# Antibody recognition of a Csx3 family protein

The target was a bacterial CRISPR-associated protein of the Csx3 family.

Target sequence: MVRFEVKELSEIDATLVEFEIVDGVLSVEEGFSIELPEVPFDKGVILSGRGPIWFYGRLLHAYHPSRWVAVFDPRLGAVVVASHWRGVSEGTVIPREKLR

Starting antibody Fv, with heavy (HC) and light (LC) chains each numbered sequentially: VH: EVQLVQSGAEVKKPGASVKVSCKASGYDFTDSTFHWVRQAPGQGLEWIGGISLLFRGTYYRRKFQGRVTMTADTSTSTVYMELSSLRSEDTAVYYCARSKPNYYPGRGGLQYWGQGTLVTVSS VL: DVQVTQSPSSLSASVGDRVTITCRSSQSLLSSSGINYLSWYLHKPGKAPQLLIYDASNRASGVPDRFSGSGSGTDFTLTISSLQPEDFATYYCLQSLDEDMTFGQGTKVEIK

Predicted structure:
């Protein structure tokens, strides 16, 4: 089971999508049957949560139409993996101090 | 306290390039987005482009695409605008401006402004 | 391309007058977060522009209370409730919705 929390980070014009895999391992069948949160595409999306590599692939694909998409790394901050905006470069690391 | 200090006036011939500097002080340079705005004689304000240091990107008004380059030097806390292939209509006062720190580019307005740099393009 | 158009292009007024300036955008400037990407500036010859209003309605630090901004979406207004001698200047709106920001053409406020 996957639980989602959606938060707005208004200073950086981004939506933070946090997920938690409850009760251990996420099966592939469950991972593709779960409805993902709807978010606005007119700003960035930051994905945060502990989960399998293939689930991040699904999430990144679903949220790719956003201005930009980042993945949160606890040691670095939010790493921008895709961007449709010239002012936000892929590979940018948004420090985690800016995500509160 | 935020201050933006620009380089001095320039006189250039058509076809040349100009590079205007904007030195920032007051707080963390890398949290900022810088913008360049000009005013030609008898004309209104014209936005040229911006450079986001927080998001590591540059974006230019379409009319200047291909003629303008914006860069930054973190060791000196200085941003630069270079405009190439100058024409007489590029004669203007060029301003650097800085948005509120830690804001996404385009949020919070252009709060801090440099004193302006007159660039004159004449044959 | 987002375009903004100011009205009027110029006006004459006396000290103490209420002045209103409008800015109309070709597209909505309202974000999904309820923020309008519009700001207002004052500019005098020989001086740097000065931010008056950001996010359509927020007065910048140090800007007198007589300045106010209103509107949302495509229609915005800057109001000067009681014009002072230092307010004779040219006023500009700026849309910053996308990565091709544009100023309005300006509104010159002159002493009558």
């Amino acid at each position: 089971m996957v639980r989602f929390e959606v938060k707005e980070l208004s200073e950086i014009d981004a939506t933070l999508v946090e997920f938690e895999i409850v009760d251990g391992v996420l099966s592939v069948e469950e991972g593709f049957s779960i409805e993902l949160p709807e978010v606005p595409f007119d700003k960035g999306v930051i994905l945060s949560g502990r989960g399998p590599i293939w689930f991040y692939g699904r999430l990144l694909h679903a949220y790719h139409p956003s201005r930009w998409v980042a993945v949160f790394d606890p040691r670095l901050g939010a790493v921008v993996v895709a961007s449709h905006w010239r002012g936000v470069s892929e590979g940018t690391v948004i420090p985690r101090e800016k995500l509160r | 306290e935020v201050q933006l200090v620009q380089s001095g006036a320039e006189v250039k011939k058509p076809g040349a390039s100009v590079k205007v500097s904007c030195k920032a002080s007051g707080y963390d340079f890398t949290d900022s987005t810088f913008h360049w705005v000009r005013q030609a004689p008898g004309q209104g304000l014209e936005w040229i482009g911006g450079i986001s240091l927080l998001f590591r990107g540059t974006y230019y008004r379409r009319k200047f695409q291909g003629r303008v380059t914006m860069t930054a030097d973190t060791s000196t806390s200085t941003v630069y605008m270079e405009l190439s292939s100058l024409r007489s209509e590029d004669t203007a006062v060029y301003y650097c401006a800085r948005s509120k720190p830690n804001y996404y580019p385009g949020r919070g307005g252009l709060q801090y402004w440099g004193q302006g740099t007159l660039v004159t393009v004449s044959s | 391309d987002v375009q903004v158009t100011q009205s009027p292009s110029s006006l004459s007024a006396s000290v103490g007058d209420r002045v209103t300036i409008t800015c109309r955008s070709s597209q909505s400037l309202l974000s999904s977060s309820g923020i309008n990407y519009l700001s207002w500036y004052l500019h005098k010859p020989g001086k740097a522009p000065q931010l008056l209003i950001y996010d359509a309605s927020n007065r910048a630090s140090g800007v007198p209370d007589r300045f106010s901004g209103s509107g949302s979406g495509t229609d915005f207004t800057l109001t000067i409730s009681s014009l002072q001698p230092e307010d004779f200047a040219t006023y500009y709106c700026l849309q910053s919705l996308d990565e091709d920001m544009t100023f309005g053409q300006g509104t010159k406020v002159e002493i009558k």

All structures and binding outcomes here were predicted by computation, not measured in an assay.

## Round 1

HC Phe55 to Val was paired with HC Arg107 to Asn. The phenylalanine had rested against target Ile12, Val88 and Ile94, and the arginine had formed a salt bridge with target Asp13.

Following these substitutions, the antibody was predicted to bind far less tightly, so the starting design remained the template, the best design so far. No reliable binding geometry emerged to separate their effects.

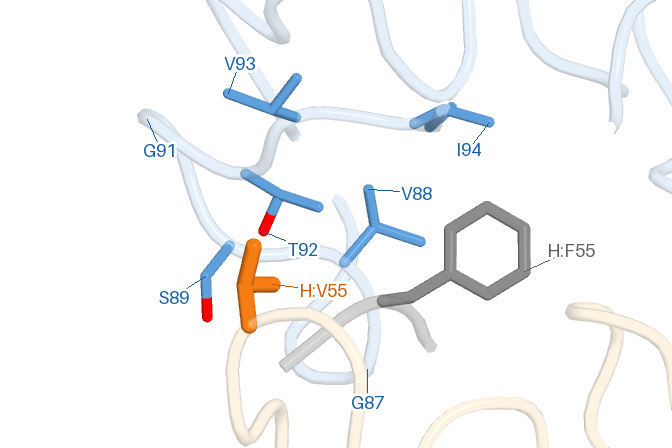
HC Phe55 to Val on the earlier pose, with the old side chain gray, the new one orange, and target residues including Val88 and Ile94 blue. Here and below, any dashes link polar atoms that lie close in one sampled model; a bond that most other predictions lack is treated as absent in the text.

## Round 2

This round combined HC Asp31 to Ile, Thr58 to Ile and Arg107 to Lys. Asp31 and Arg107 had formed salt bridges with target Lys98 and Asp13, respectively, while Thr58 had grazed target Arg86 and Gly87.

The variant's predicted engagement faded, and it was set aside. Its placement was uncertain, but losing the charge opposite target Lys98 may have contributed.

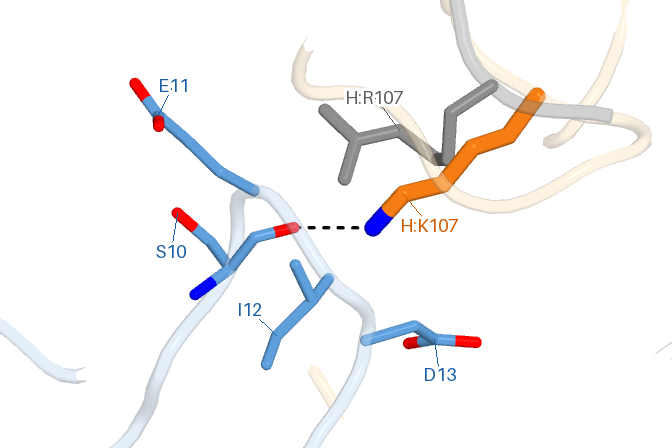
HC Arg107 to Lys near target Ser10 and Asp13.

## Round 3

HC Asn102 to Leu accompanied HC Arg107 to Asn. Asn102 had hydrogen-bonded to target Lys98, and Arg107 had engaged target Asp13 and the Ser10 backbone.

So modified, the antibody was predicted to bind more readily and became the template. Leu102 only brushed target Glu11 and Ile12, and Asn107 had no lasting partner. Elsewhere, HC Phe55 reached target Trp68 and HC Tyr59 and Tyr60 engaged target Arg86, while HC Tyr104 lost its backbone bond to target Glu11. The benefit may have come from this resettling.

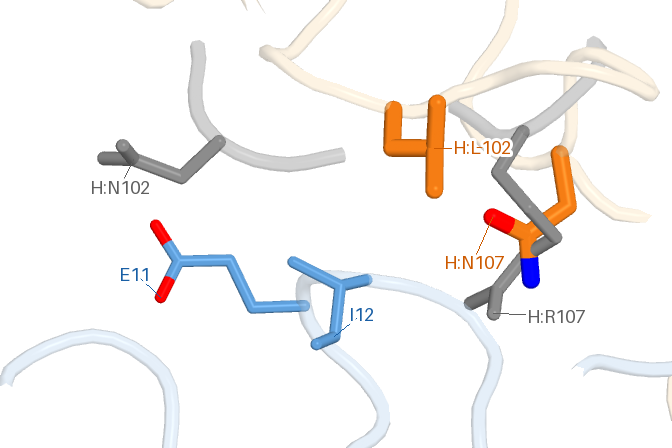
HC Asn102 to Leu and Arg107 to Asn, with the old binder on the new pose, near target Glu11 and Ile12.

## Round 4

HC Ser52 to Lys was combined with LC Ser31 to Gly and LC Tyr37 to Thr. The original residues had lightly touched target Gly87, Asp42 and Asp13, respectively.

With these substitutions, computed affinity fell sharply, and the template stood. No dependable complex was obtained. A long, charged lysine may have fitted poorly in a serine's space, though this was not tested alone.

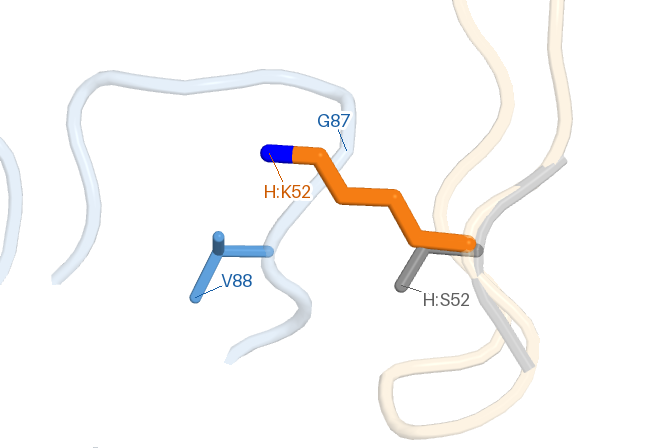
HC Ser52 to Lys on the earlier pose, near target Gly87 and Val88.

## Round 5

The substitutions were HC Asp31 to Glu, Arg56 to Tyr and Thr58 to Asn. Asp31 had paired with target Lys98, the Arg56 backbone had bonded to target Ser89, and Thr58 had skimmed target Arg86 and Gly87.

Following these changes, modelled binding was much weaker, and the variant was dropped. Glu31 kept the salt bridge, while Tyr56 kept the backbone bond and leaned on target Thr92. LC Asp100 gained a salt bridge with target Arg86, but LC Glu99 lost hydrogen bonds to target Arg86 and Gly87. These shifts did not clearly explain so large a decline.

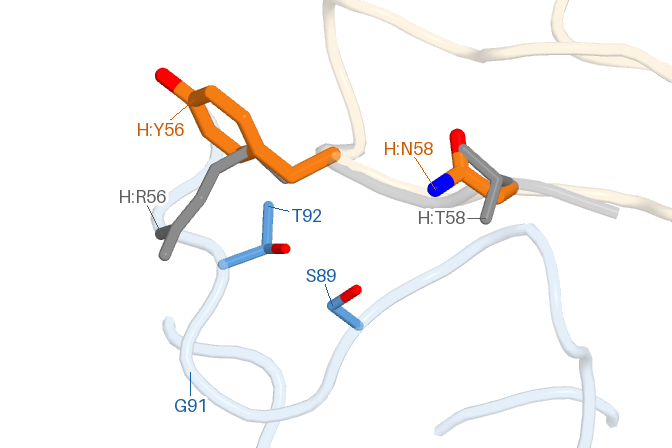
HC Arg56 to Tyr and Thr58 to Asn, with target Ser89, Gly91 and Thr92.

## Round 6

HC Phe55 to Ser and Arg56 to Ser joined LC Glu99 to Gln. Phe55 had covered target Ile12, Trp68, Val88 and Ile94, both HC backbones had bonded to target Ser89, and Glu99 had formed a salt bridge with target Arg86.

The variant's predicted engagement faded severely, leaving the template unchanged. It could not be placed reliably, plausibly because a hydrophobic anchor and a complementary charge disappeared together.

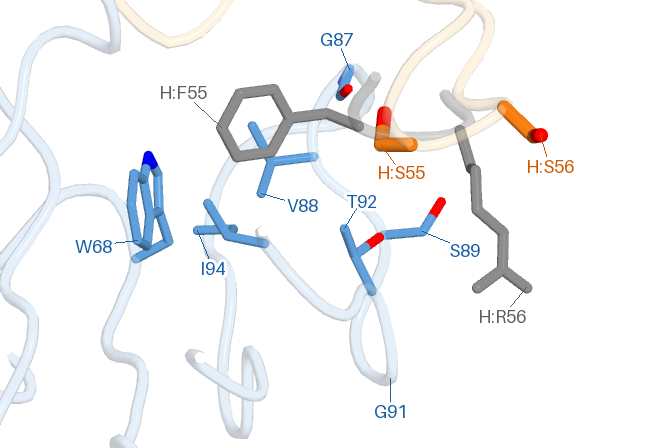
HC Phe55 to Ser and Arg56 to Ser on the earlier pose, near target Trp68, Val88 and Ser89.

## Round 7

HC Leu102 to Asn, a reversion, came with LC Ser32 to Arg. Leu102 had grazed target Glu11 and Ile12, while Ser32 had sat against target Pro40 and hydrogen-bonded to target Asp42.

Thus altered, the antibody was expected to bind far less readily and was discarded. Its geometry was unresolved. Arginine may have crowded the serine's site, but the reversion could also have mattered.

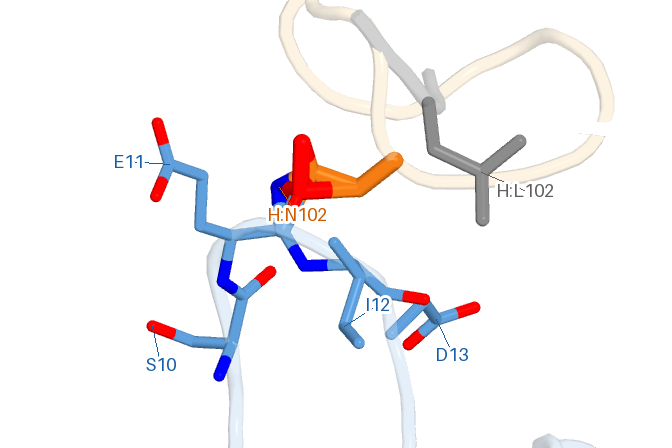
HC Leu102 to Asn near target Glu11 and Ile12.

## Round 8

HC Leu54 to Phe was tried alone. The leucine had made only glancing contact with target Ile12, Thr92 and Pro95.

With phenylalanine there, predicted affinity rose, and the variant became the template. The ring lay against target Ile12, Ile94, Pro95 and Lys98, and HC Leu102 also met that lysine. The broader side chain probably covered nonpolar surface that leucine had scarcely reached.

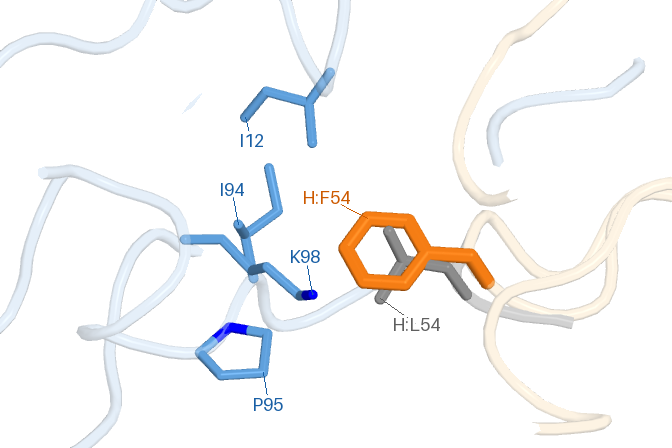
HC Leu54 to Phe with target Ile12, Ile94, Pro95 and Lys98.

## Round 9

HC Tyr104 to Pro replaced a residue that had lain against target Trp85, Gly87 and Val88 and hydrogen-bonded to the Gly87 backbone.

Following this substitution, the antibody was predicted to bind less tightly, and the template was kept. Proline merely brushed target Asp13 and Trp85, although HC Tyr103 reached target Val88. Uncompensated contact loss or proline's constraint on the loop could have been responsible.

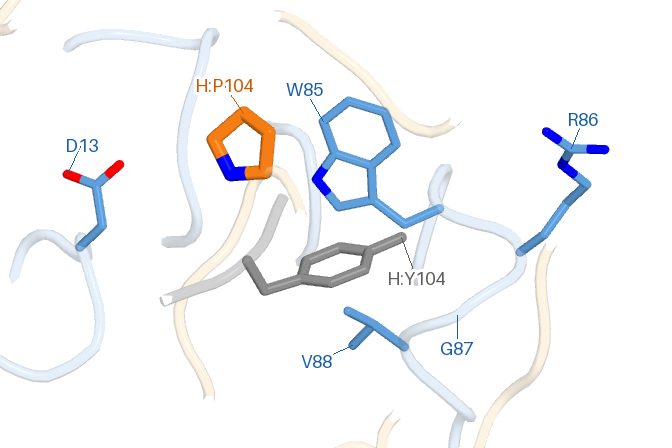
HC Tyr104 to Pro near target Asp13, Trp85, Gly87 and Val88.

## Round 10

HC Phe55 to Leu was coupled with HC Pro105 to Phe. Phe55 had contacted target Trp68 and Val88, and Pro105 had rested on target Trp85.

The variant's computed engagement weakened greatly, and it was not retained. No convincing arrangement was found. Losing the aromatic ring at 55, or replacing a compact proline with a bulky residue, may have spoiled the fit.

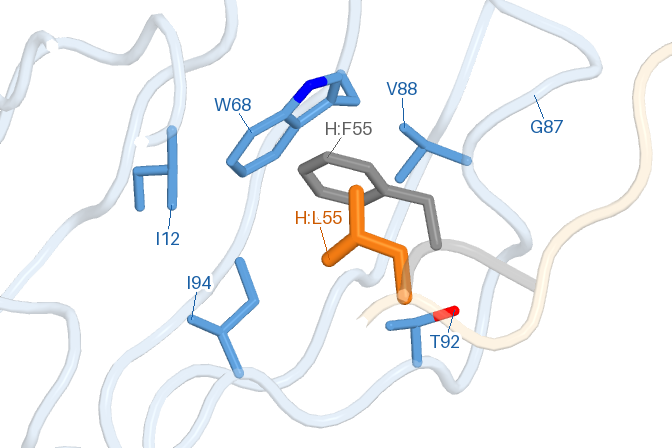
HC Phe55 to Leu near target Trp68, Val88 and Ile94.

## Round 11

HC Tyr104 to Ser and Pro105 to Glu altered neighbours that had both touched target Trp85, the tyrosine also reaching target Gly87 and Val88.

Bearing both, the antibody was predicted to bind less readily, so the template stayed. Ser104 lay against target Glu11, and Glu105 just reached target Ser10. Both had left Trp85, suggesting that this polar pair suited its aromatic surface poorly.

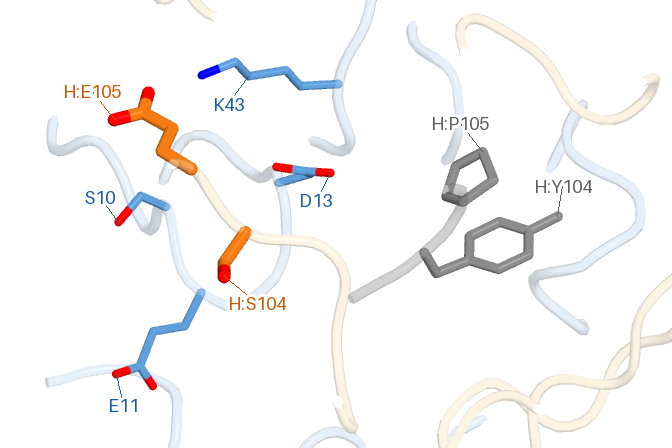
HC Tyr104 to Ser and Pro105 to Glu, with the old binder on the new pose, near target Ser10 and Glu11.

## Round 12

HC Pro101 to Gly and Tyr104 to Thr were combined with LC Ser31 to Gly. Pro101 had lacked a steady partner, Tyr104 had contacted target Trp85, Gly87 and Val88, and Ser31 had grazed target Asp42.

With these substitutions, modelled affinity rose, giving a new template. Gly101 made no lasting contact, Thr104 brushed target Asp13 and Arg67, and Gly31 still grazed Asp42. However, HC Asn107 gained a hydrogen bond to target Asp13. LC Ser32 left target Pro40 and bonded to the backbone of target Phe41 and Asp42, while LC Ser33 released target Lys43. The loops may have settled more favorably, though no single substitution could be credited. Tyrosine at 104 was evidently dispensable in this setting.

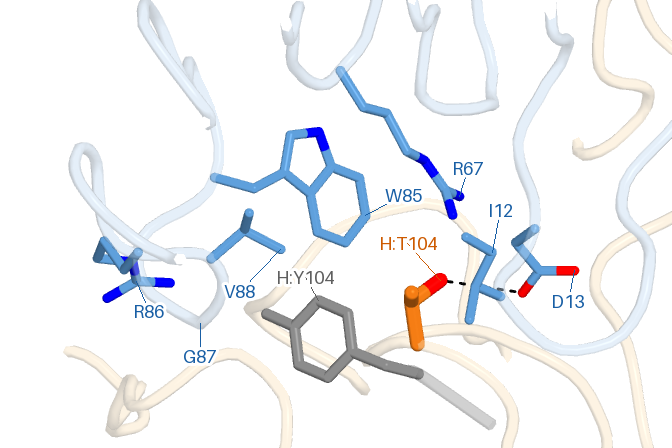
HC Tyr104 to Thr near target Asp13, Arg67 and Trp85.

## Round 13

HC Phe55 to Ile was made alone. The ring had contacted target Trp68, Val88 and Ile94, and the residue's backbone had bonded to target Ser89 and Thr92.

Following the substitution, predicted binding was less tight, and phenylalanine was retained. Isoleucine touched target Val88 and Thr92 without those backbone bonds. HC Phe54 also lost target Ile94 and Pro95, and HC Arg56 lost target Ser89, suggesting that the ring had positioned this whole stretch of loop.

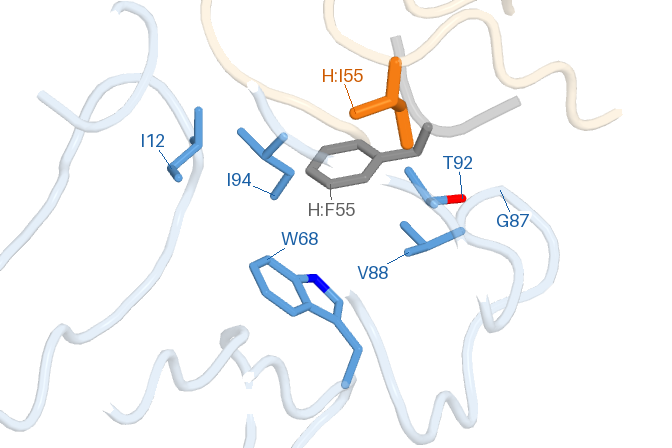
HC Phe55 to Ile near target Trp68, Val88, Thr92 and Ile94.

## Round 14

HC Leu102 to Trp accompanied LC Tyr37 to Thr. The leucine had skimmed target Glu11, while the tyrosine had pressed against target Asp42 and hydrogen-bonded to its side chain and backbone.

The variant's predicted engagement faded, and the template stood. Trp102 bonded to target Glu11 and contacted target Ile12 and Lys98, but Thr37 had no stable partner. HC Asn107 lost its bond to target Asp13, and LC Ser32 and Ser33 rearranged their contacts. The losses at the two aspartates may have outweighed the tryptophan's added surface.

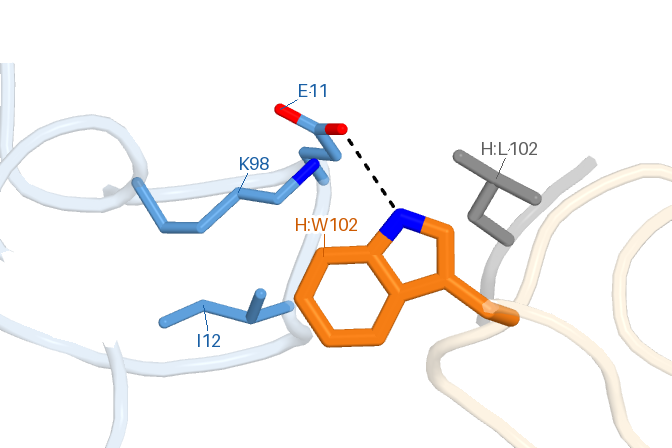
HC Leu102 to Trp with target Glu11, Ile12 and Lys98.

## Round 15

LC Ser33 to Phe was paired with LC Tyr37 to Ile. Both original residues had hydrogen-bonded to target Asp42, and the serine had also rested on target Pro40.

So changed, the antibody was expected to bind much less readily and was set aside. No trustworthy placement emerged. Exchanging hydroxyl groups for hydrocarbon probably deprived the aspartate of polar partners.

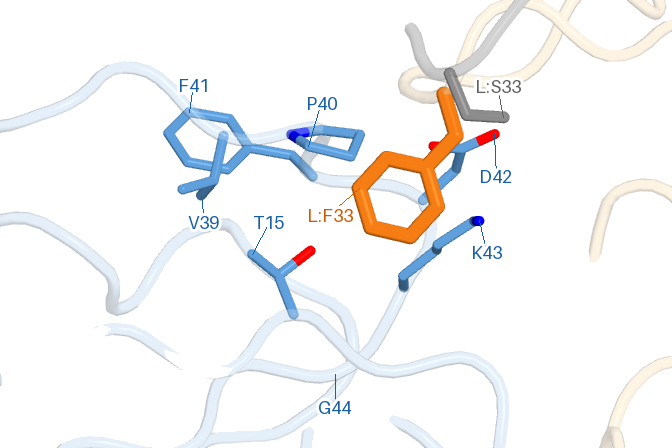
LC Ser33 to Phe on the earlier pose, near target Pro40, Asp42 and Lys43.

## Round 16

HC Asn107 to Arg restored the starting residue where asparagine had hydrogen-bonded to target Asp13.

With arginine back, predicted affinity held about steady, and the template kept asparagine. Arg107 formed a salt bridge with Asp13 but approached the like charge of target Lys43, while LC Asp100 lost its salt bridge with target Arg86. These effects may have cancelled.

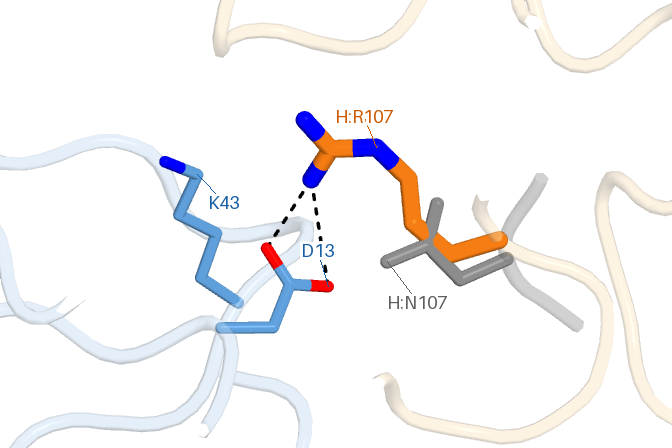
HC Asn107 to Arg with target Asp13 and Lys43.

## Round 17

HC Arg56 to Asn changed a residue that had bonded to target Ser89 through its backbone.

Following this substitution, the antibody was predicted to bind about as tightly as the template, which was retained. Asparagine preserved the backbone bond and added a hydrogen bond to target Thr92. That addition apparently brought little, perhaps because it only replaced bonds to water.

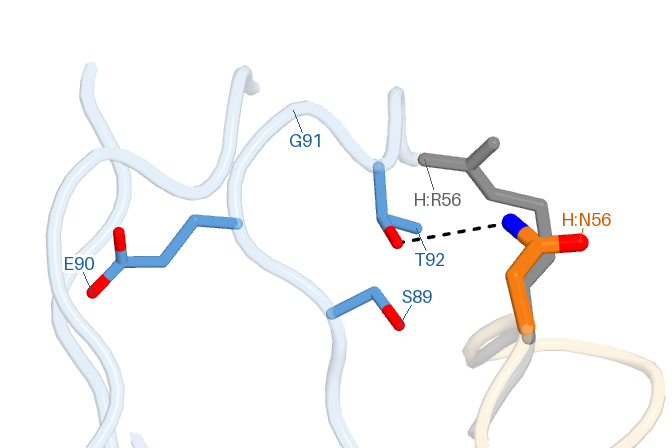
HC Arg56 to Asn near target Ser89 and Thr92.

## The final design and the target's preferences

The best design was the round 12 template, predicted to bind far better than the start, with a confidently modelled interface. It carried HC Leu54 to Phe, Pro101 to Gly, Asn102 to Leu, Tyr104 to Thr and Arg107 to Asn, plus LC Ser31 to Gly.

Final sequence: VH: EVQLVQSGAEVKKPGASVKVSCKASGYDFTDSTFHWVRQAPGQGLEWIGGISLFFRGTYYRRKFQGRVTMTADTSTSTVYMELSSLRSEDTAVYYCARSKGLYTPGNGGLQYWGQGTLVTVSS VL: DVQVTQSPSSLSASVGDRVTITCRSSQSLLGSSGINYLSWYLHKPGKAPQLLIYDASNRASGVPDRFSGSGSGTDFTLTISSLQPEDFATYYCLQSLDEDMTFGQGTKVEIK

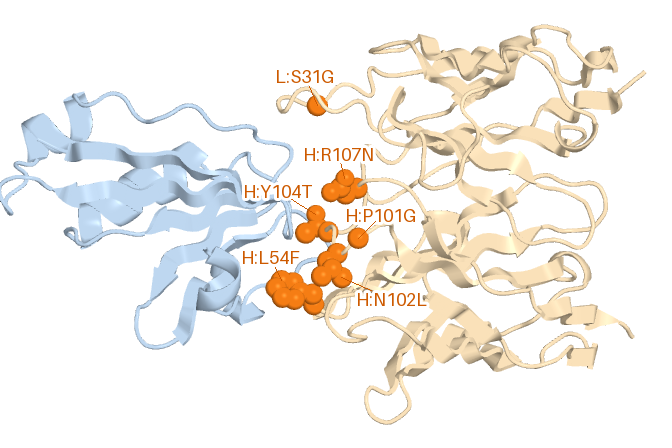
The whole final complex, with the target pale blue, the binder pale orange and side chains differing from the start as orange spheres.

The predictions most directly favored phenylalanine at HC 54 and 55, covering target Trp68, Val88, Ile94 and Pro95, with backbone bonds from HC 55 and 56 to target Ser89. Evidence from combined substitutions supported keeping hydroxyl side chains at LC 32, 33 and 37 around target Asp42, and proline at HC 105 against target Trp85. The favored interface also placed acidic residues at HC 31, facing target Lys98, and at LC 99 and 100, facing target Arg86. Asparagine and arginine served about equally at HC 56 and at HC 107, opposite target Asp13.

The predictions argued against nonaromatic replacements at HC 55, proline at HC 104 and, less certainly, bulky replacements for the LC serines beside target Asp42. Added contacts did not reliably improve predicted binding, particularly when established ones were lost elsewhere.